The target is a DUF2577 domain-containing protein from Lactobacillaceae.

Target sequence: MQARGGGPNDYADIVFGKVIATGPLQVQLSNNMVLPVSVLMVGRHASKYQAKLTYSDRTTEGDVKRTETVTIDESLQAGDGVAMIRADGGQSWYIFEKLGGGA

Starting minibinder sequence: SREERLREMQELLAIALEKVYGLKDNKEFQKFKRLVESGSIKSMKELRKAFNKVIKSVKSPVIKERIETFYDALKKIFGLN

All structures and binding effects described here are computed predictions, not laboratory measurements.

## Candidate 1

F70A is a far poorer predicted binder than the starting design, which remains the template, the best design so far. The binder's Phe70, on helix 4, lies against the target's Ile85 and Phe96. With alanine, the model cannot place the binder reliably, suggesting that a methyl group leaves too much of this hydrophobic patch uncovered.

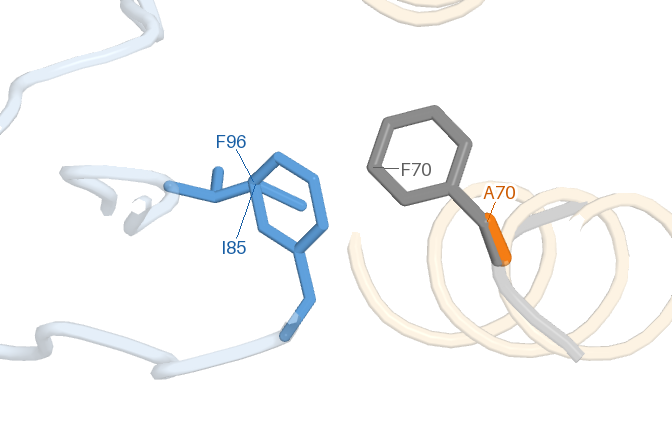
F70A overlaid on the template's pose, with the old side chain gray, the new one orange, and target residues Ile85 and Phe96 blue. Each close-up shows one of several predicted models, with close polar atoms joined by dashes; the text counts only contacts that most of the models share.

## Candidate 2

A73V is superior by the score and becomes the template. Like alanine, valine at this helix 4 position touches the target's Tyr94, and its extra carbons may fit the ring more snugly. Elsewhere, binder Val20 gains contact with target Ala83, while binder Ile77 loses contact with Tyr94.

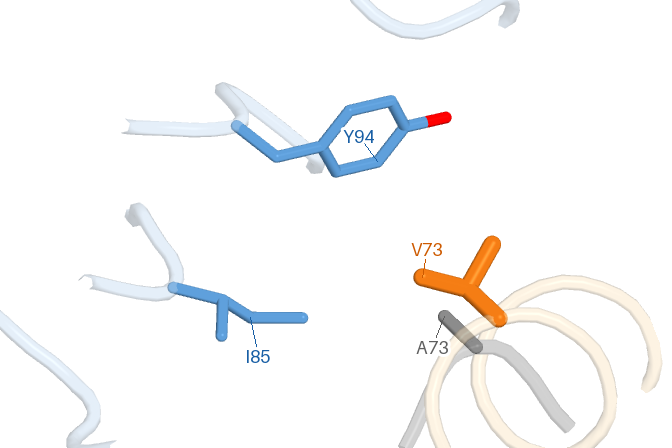
A73V with target residues Ile85 and Tyr94.

## Candidate 3

I77L leaves predicted binding about the same, so the template keeps isoleucine. Both side chains reach from helix 4 to the target's Ile85, which apparently accepts either branching pattern.

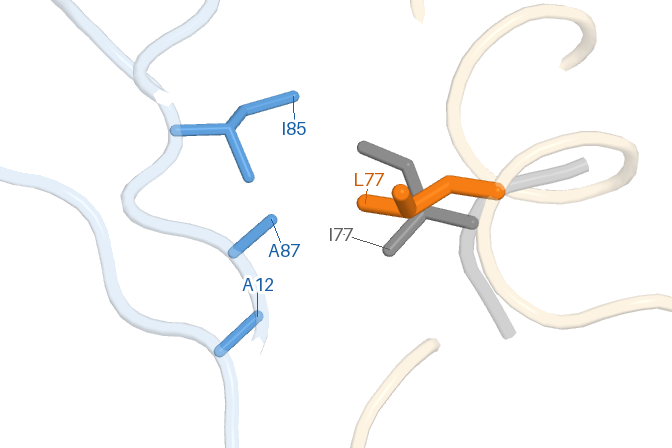
I77L with target residues Ala12, Ile85 and Ala87.

## Candidate 4

F70L/F78W is predicted to weaken binding and is dropped. Leucine at 70 keeps the target's Phe96 but loses Ile85. Further along helix 4, tryptophan at 78 retains contact with target Ala12 and picks up Ile85, and the binder shifts. Moving the Ile85 contact may be a poor exchange, though either substitution could be responsible.

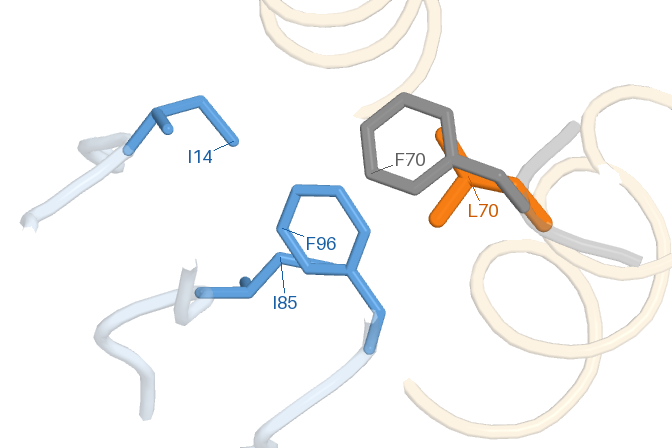
F70L with target residues Ile14, Ile85 and Phe96.

## Candidate 5

With L12W/V62Y, the design is much less likely to bind, by the model, and the template stands. Binder Leu12, on helix 1, nestles against target Ala12, Asp13 and Ile14, while Val62 on helix 4 touches target Leu53 and Ile72. The candidate has no dependable pose, perhaps because one or both aromatic rings are too bulky.

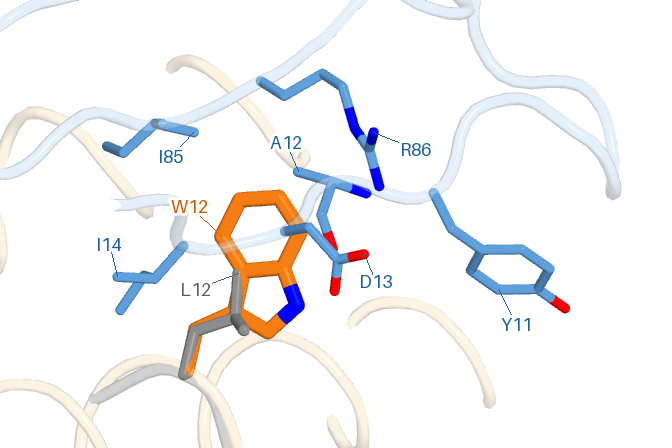
L12W overlaid on the template's pose, with target residues including Ala12, Asp13 and Ile14.

## Candidate 6

V20M/S60E is markedly inferior by the score and is set aside. The binder's Val20, on helix 1, sits among target Phe16, Ala83, Phe96 and Glu97, whereas loop residue Ser60 has no consistent partner. The binding mode becomes uncertain. Methionine may be too long for the valine site, but the added charge at 60 cannot be excluded.

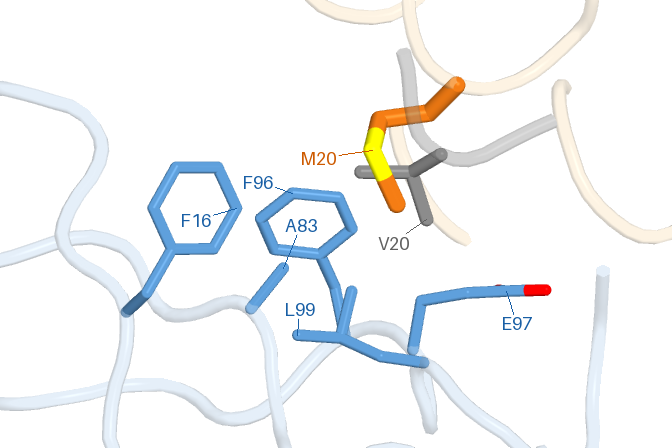
V20M with target residues including Phe16, Ala83, Phe96 and Glu97.

## Candidate 7

E8L/F70Y gives a poorer predicted binder and is not kept. On helix 1, Glu8 rests against the target's Tyr11, while leucine only grazes Asp10 and Tyr11. Tyrosine at 70 still meets target Ile85 and Phe96, and binder Arg5 gains a salt bridge to Asp10. The contacts do not clearly explain the decline, although a hydroxyl could be costly in the nonpolar site at 70.

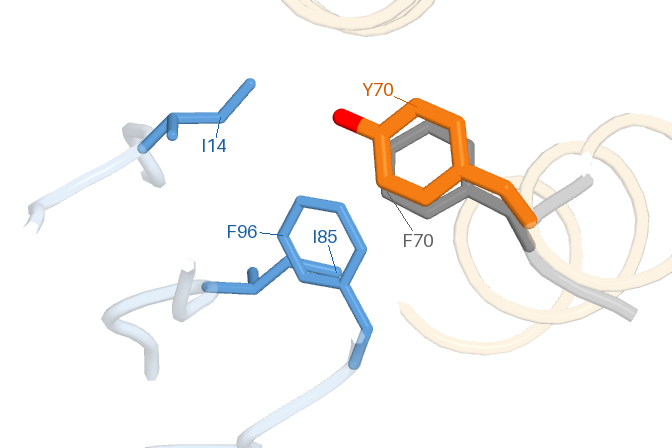
F70Y with target residues Ile14, Ile85 and Phe96.

## Candidate 8

The model finds Y21F/P61R less likely to bind, leaving the template unchanged. Binder Tyr21, on helix 1, lies against target Phe96 and Glu97 and hydrogen-bonds to the latter. Phenylalanine lacks the hydroxyl for that bond, and arginine replaces a helix 4 proline that touches target Leu53. Either loss could matter, and no reliable pose emerges to distinguish them.

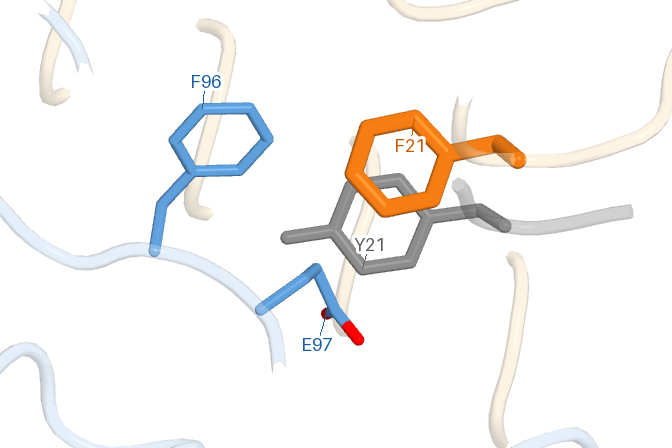
Y21F with target residues Phe96 and Glu97.

## Candidate 9

I55V/L74A is predicted to strengthen binding and becomes the template. Position 55, on helix 3, has no lasting target contact before or after. On helix 4, Leu74 only brushes the target's Ile85, and alanine gives up that contact. The binder shifts, and its Leu12 now reaches Ile85. Trimming side chains may let it settle more closely, though neither substitution is tested alone.

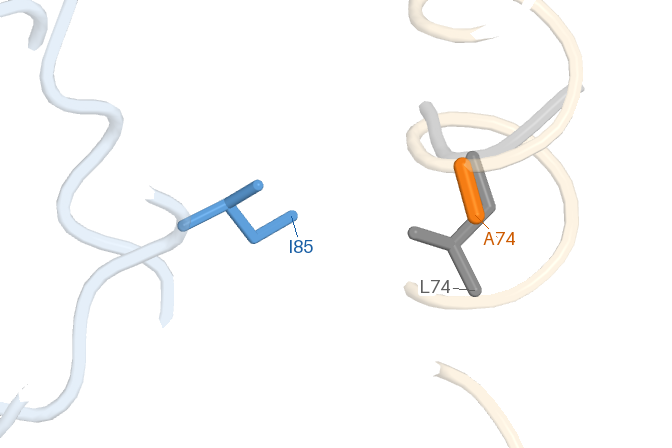
L74A with target residue Ile85.

## Candidate 10

I15D/V62R is a better predicted binder, and both substitutions are carried forward. On helix 1, Ile15 leans on the target's Ile14, which aspartate scarcely touches. Val62 has no stable contact in the current template, but the long arginine donates a hydrogen bond to the backbone of target Gly102. Binder Ser1 also gains a backbone hydrogen bond with target Gly5. These polar links may outweigh the lost packing, but the credit belongs to the pair.

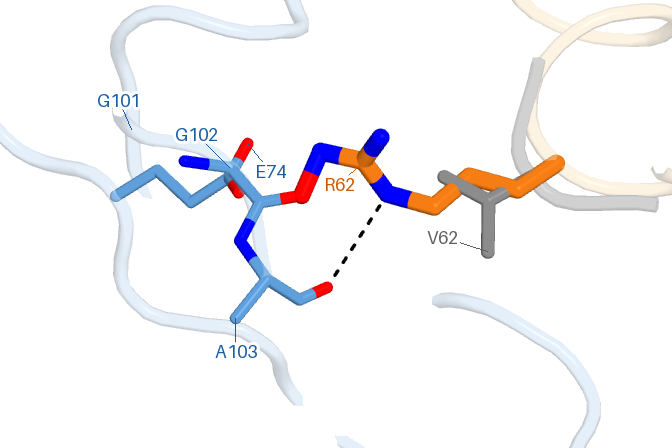
V62R with target residues Glu74, Gly101, Gly102 and Ala103.

## Candidate 11

By the score, R5A/F70N is far inferior and is discarded. Binder Arg5, on helix 1, forms a salt bridge with target Asp10, and Phe70 now covers target Ile14 as well as Ile85 and Phe96. The candidate removes the charge pair and puts a small polar amide on that hydrophobic surface. Either could account for the absence of a trustworthy pose.

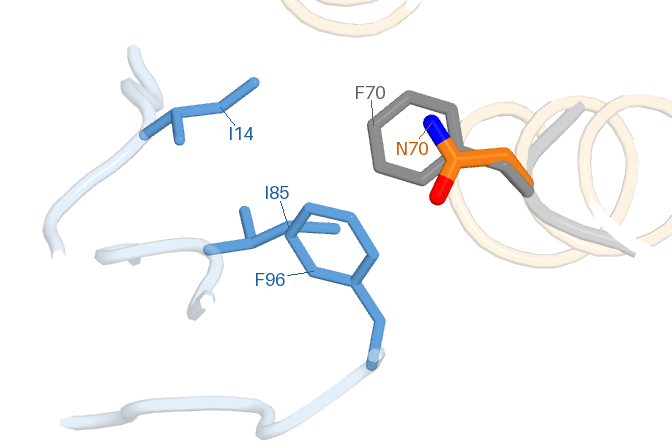
F70N overlaid on the template's pose, with target residues Ile14, Ile85 and Phe96.

## Candidate 12

E65Y weakens predicted binding, so glutamate stays. From helix 4, Glu65 makes a salt bridge with the target's Arg44 and a hydrogen bond to His45. Tyrosine touches both and hydrogen-bonds to Arg44, but carries no charge, which suggests that the ionic pairing matters. The backbone bond between binder Ser1 and target Gly5 also disappears.

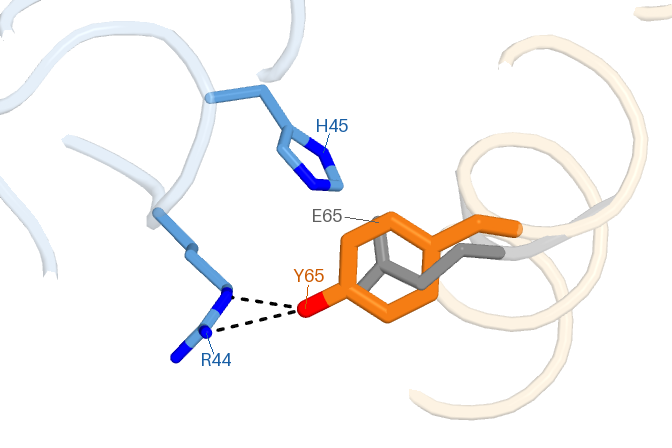
E65Y with target residues Arg44 and His45.

## Candidate 13

E4D/V73T is about as likely to bind as the template, by the model, and is not adopted. Glu4, on helix 1, touches target Arg4 and hydrogen-bonds to the Gly5 backbone, but sits near the like-charged Asp10. The shorter aspartate just skims Gly5 and Gly6. Threonine, shaped much like valine, keeps the contact with target Tyr94.

Binder Asp15 moves against target Ile14, while binder Ser1 and Glu8 lose their bonds to target Gly5 and Arg4, respectively. These links may be dispensable, or their loss may be offset.

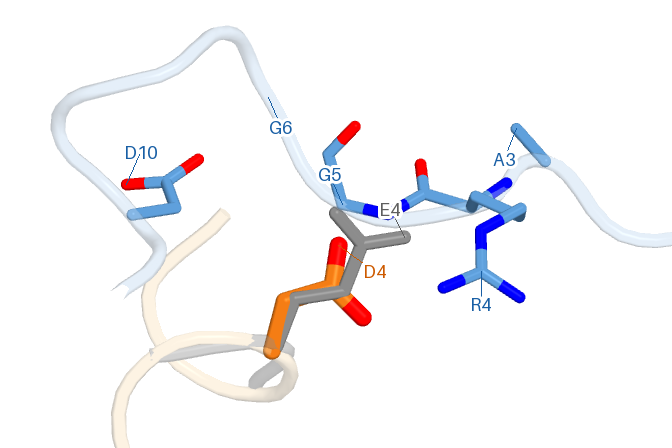
E4D with target residues including Arg4, Gly5, Gly6 and Asp10.

## Candidate 14

F70W is predicted to weaken binding greatly, and the template retains phenylalanine. The contacts with target Ile14, Ile85 and Phe96 give way to an uncertain pose. Since both alanine and tryptophan fare badly as single substitutions, the site appears to need a particular size and shape as well as hydrophobicity.

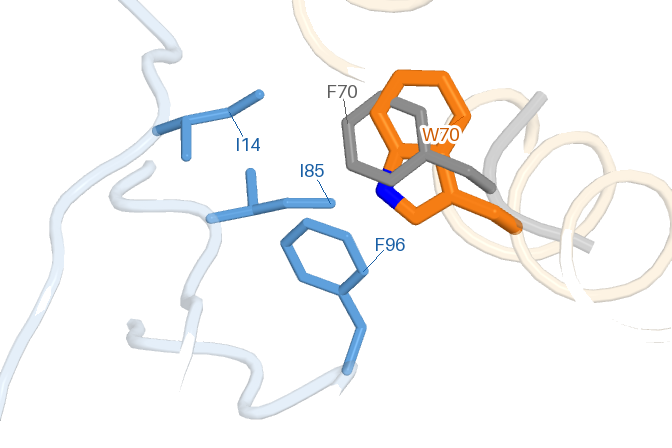
F70W with target residues Ile14, Ile85 and Phe96.

## Candidate 15

R5K/E8F is roughly level by the score, so the template stays. Lysine at 5 still touches the target's Asp10 but lacks arginine's salt bridge. Phenylalanine at 8 keeps the contacts with target Asp10 and Tyr11 while giving up the bridge to Arg4. Aromatic packing may compensate, or these helix 1 charge pairs may contribute little.

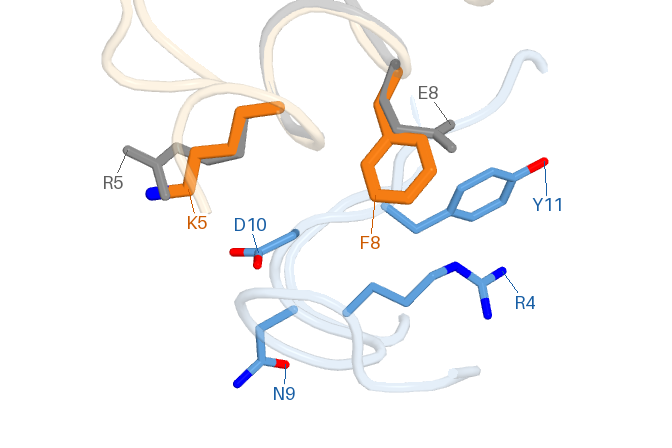
R5K/E8F with target residues Arg4, Asn9, Asp10 and Tyr11.

## Candidate 16

S1L/D15W makes a much poorer predicted binder and is rejected. Binder Ser1 hydrogen-bonds to target Gly5 and Asp10 through its backbone, which leucine could in principle also do. Asp15 is only lightly in contact with target Ile14, and tryptophan might crowd that spot. With no convincing pose, the cause remains open.

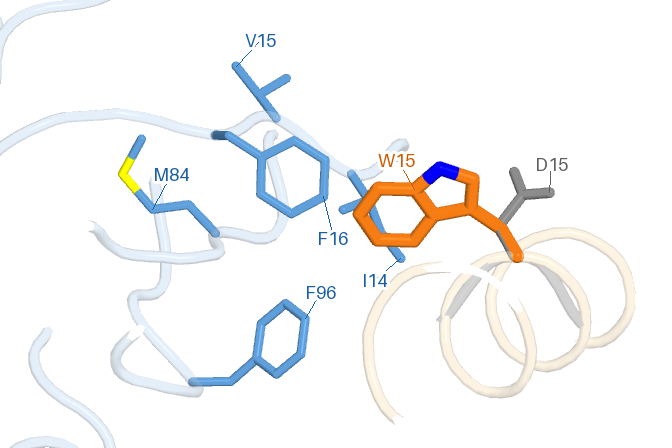
D15W overlaid on the template's pose, with target residues including Ile14, Phe16 and Phe96.

## Candidate 17

L12Y/E65A is far less likely to bind, by the model, and the template is retained. Binder Leu12 fits against target Ala12, Asp13, Ile14 and Ile85, where tyrosine may be too large. Alanine at 65 cannot make glutamate's polar bonds to target Arg44 and His45. The model finds no secure placement, and both substitutions may contribute.

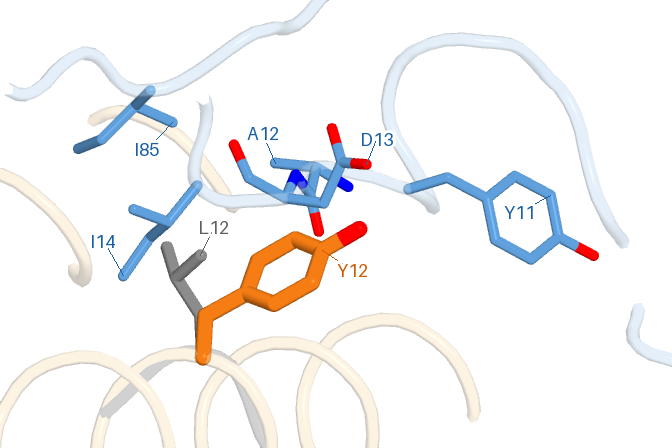
L12Y overlaid on the template's pose, with target residues including Ala12, Ile14 and Ile85.

## What the predictions favor

The best design is candidate 10, which carries I15D/I55V/V62R/A73V/L74A. It is a far better predicted binder than the start, with a confidently modelled interface.

Final sequence: SREERLREMQELLADALEKVYGLKDNKEFQKFKRLVESGSIKSMKELRKAFNKVVKSVKSPRIKERIETFYDVAKKIFGLN

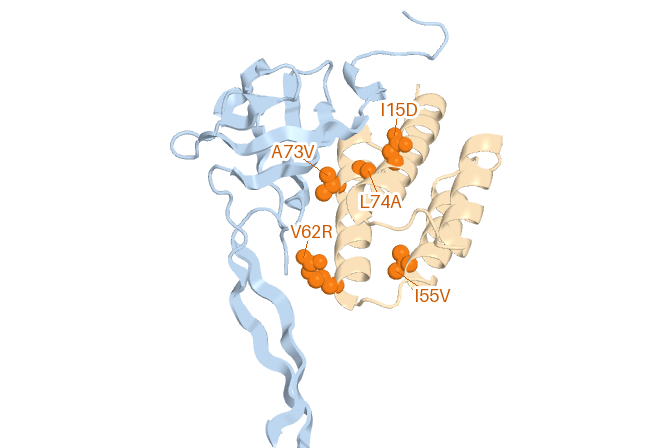
The final complex, with the target pale blue, the binder pale orange, and side chains that differ from the start as orange spheres.

The predictions favor closely fitted nonpolar side chains on helices 1 and 4, covering the target's Ile14, Ile85, Tyr94 and Phe96. Phenylalanine at binder position 70 has the strongest support, as every candidate replacing it fares worse. Leu12 and Val20 flank it on the target surface, and candidates enlarging either do very poorly, though always with a second substitution. Against Tyr94, position 73 favors valine over alanine and appears to tolerate threonine. Position 77 accepts isoleucine or leucine.

Around this core, the model favors an acid at binder position 65 facing target Arg44 and His45. Binder Arg66 forms salt bridges with target Glu74 and Glu97, but is never varied. Paired substitutions give more tentative support to Tyr21 for its hydrogen bond to target Glu97, Arg62 for reaching the Gly102 backbone, and a small residue at 74. The binder's charged positions 4, 5 and 8 seem more forgiving.

The main things to avoid, by these predictions, are shrinking or enlarging Phe70, removing the charge at 65, and adding bulky aromatic rings at 12 or 15.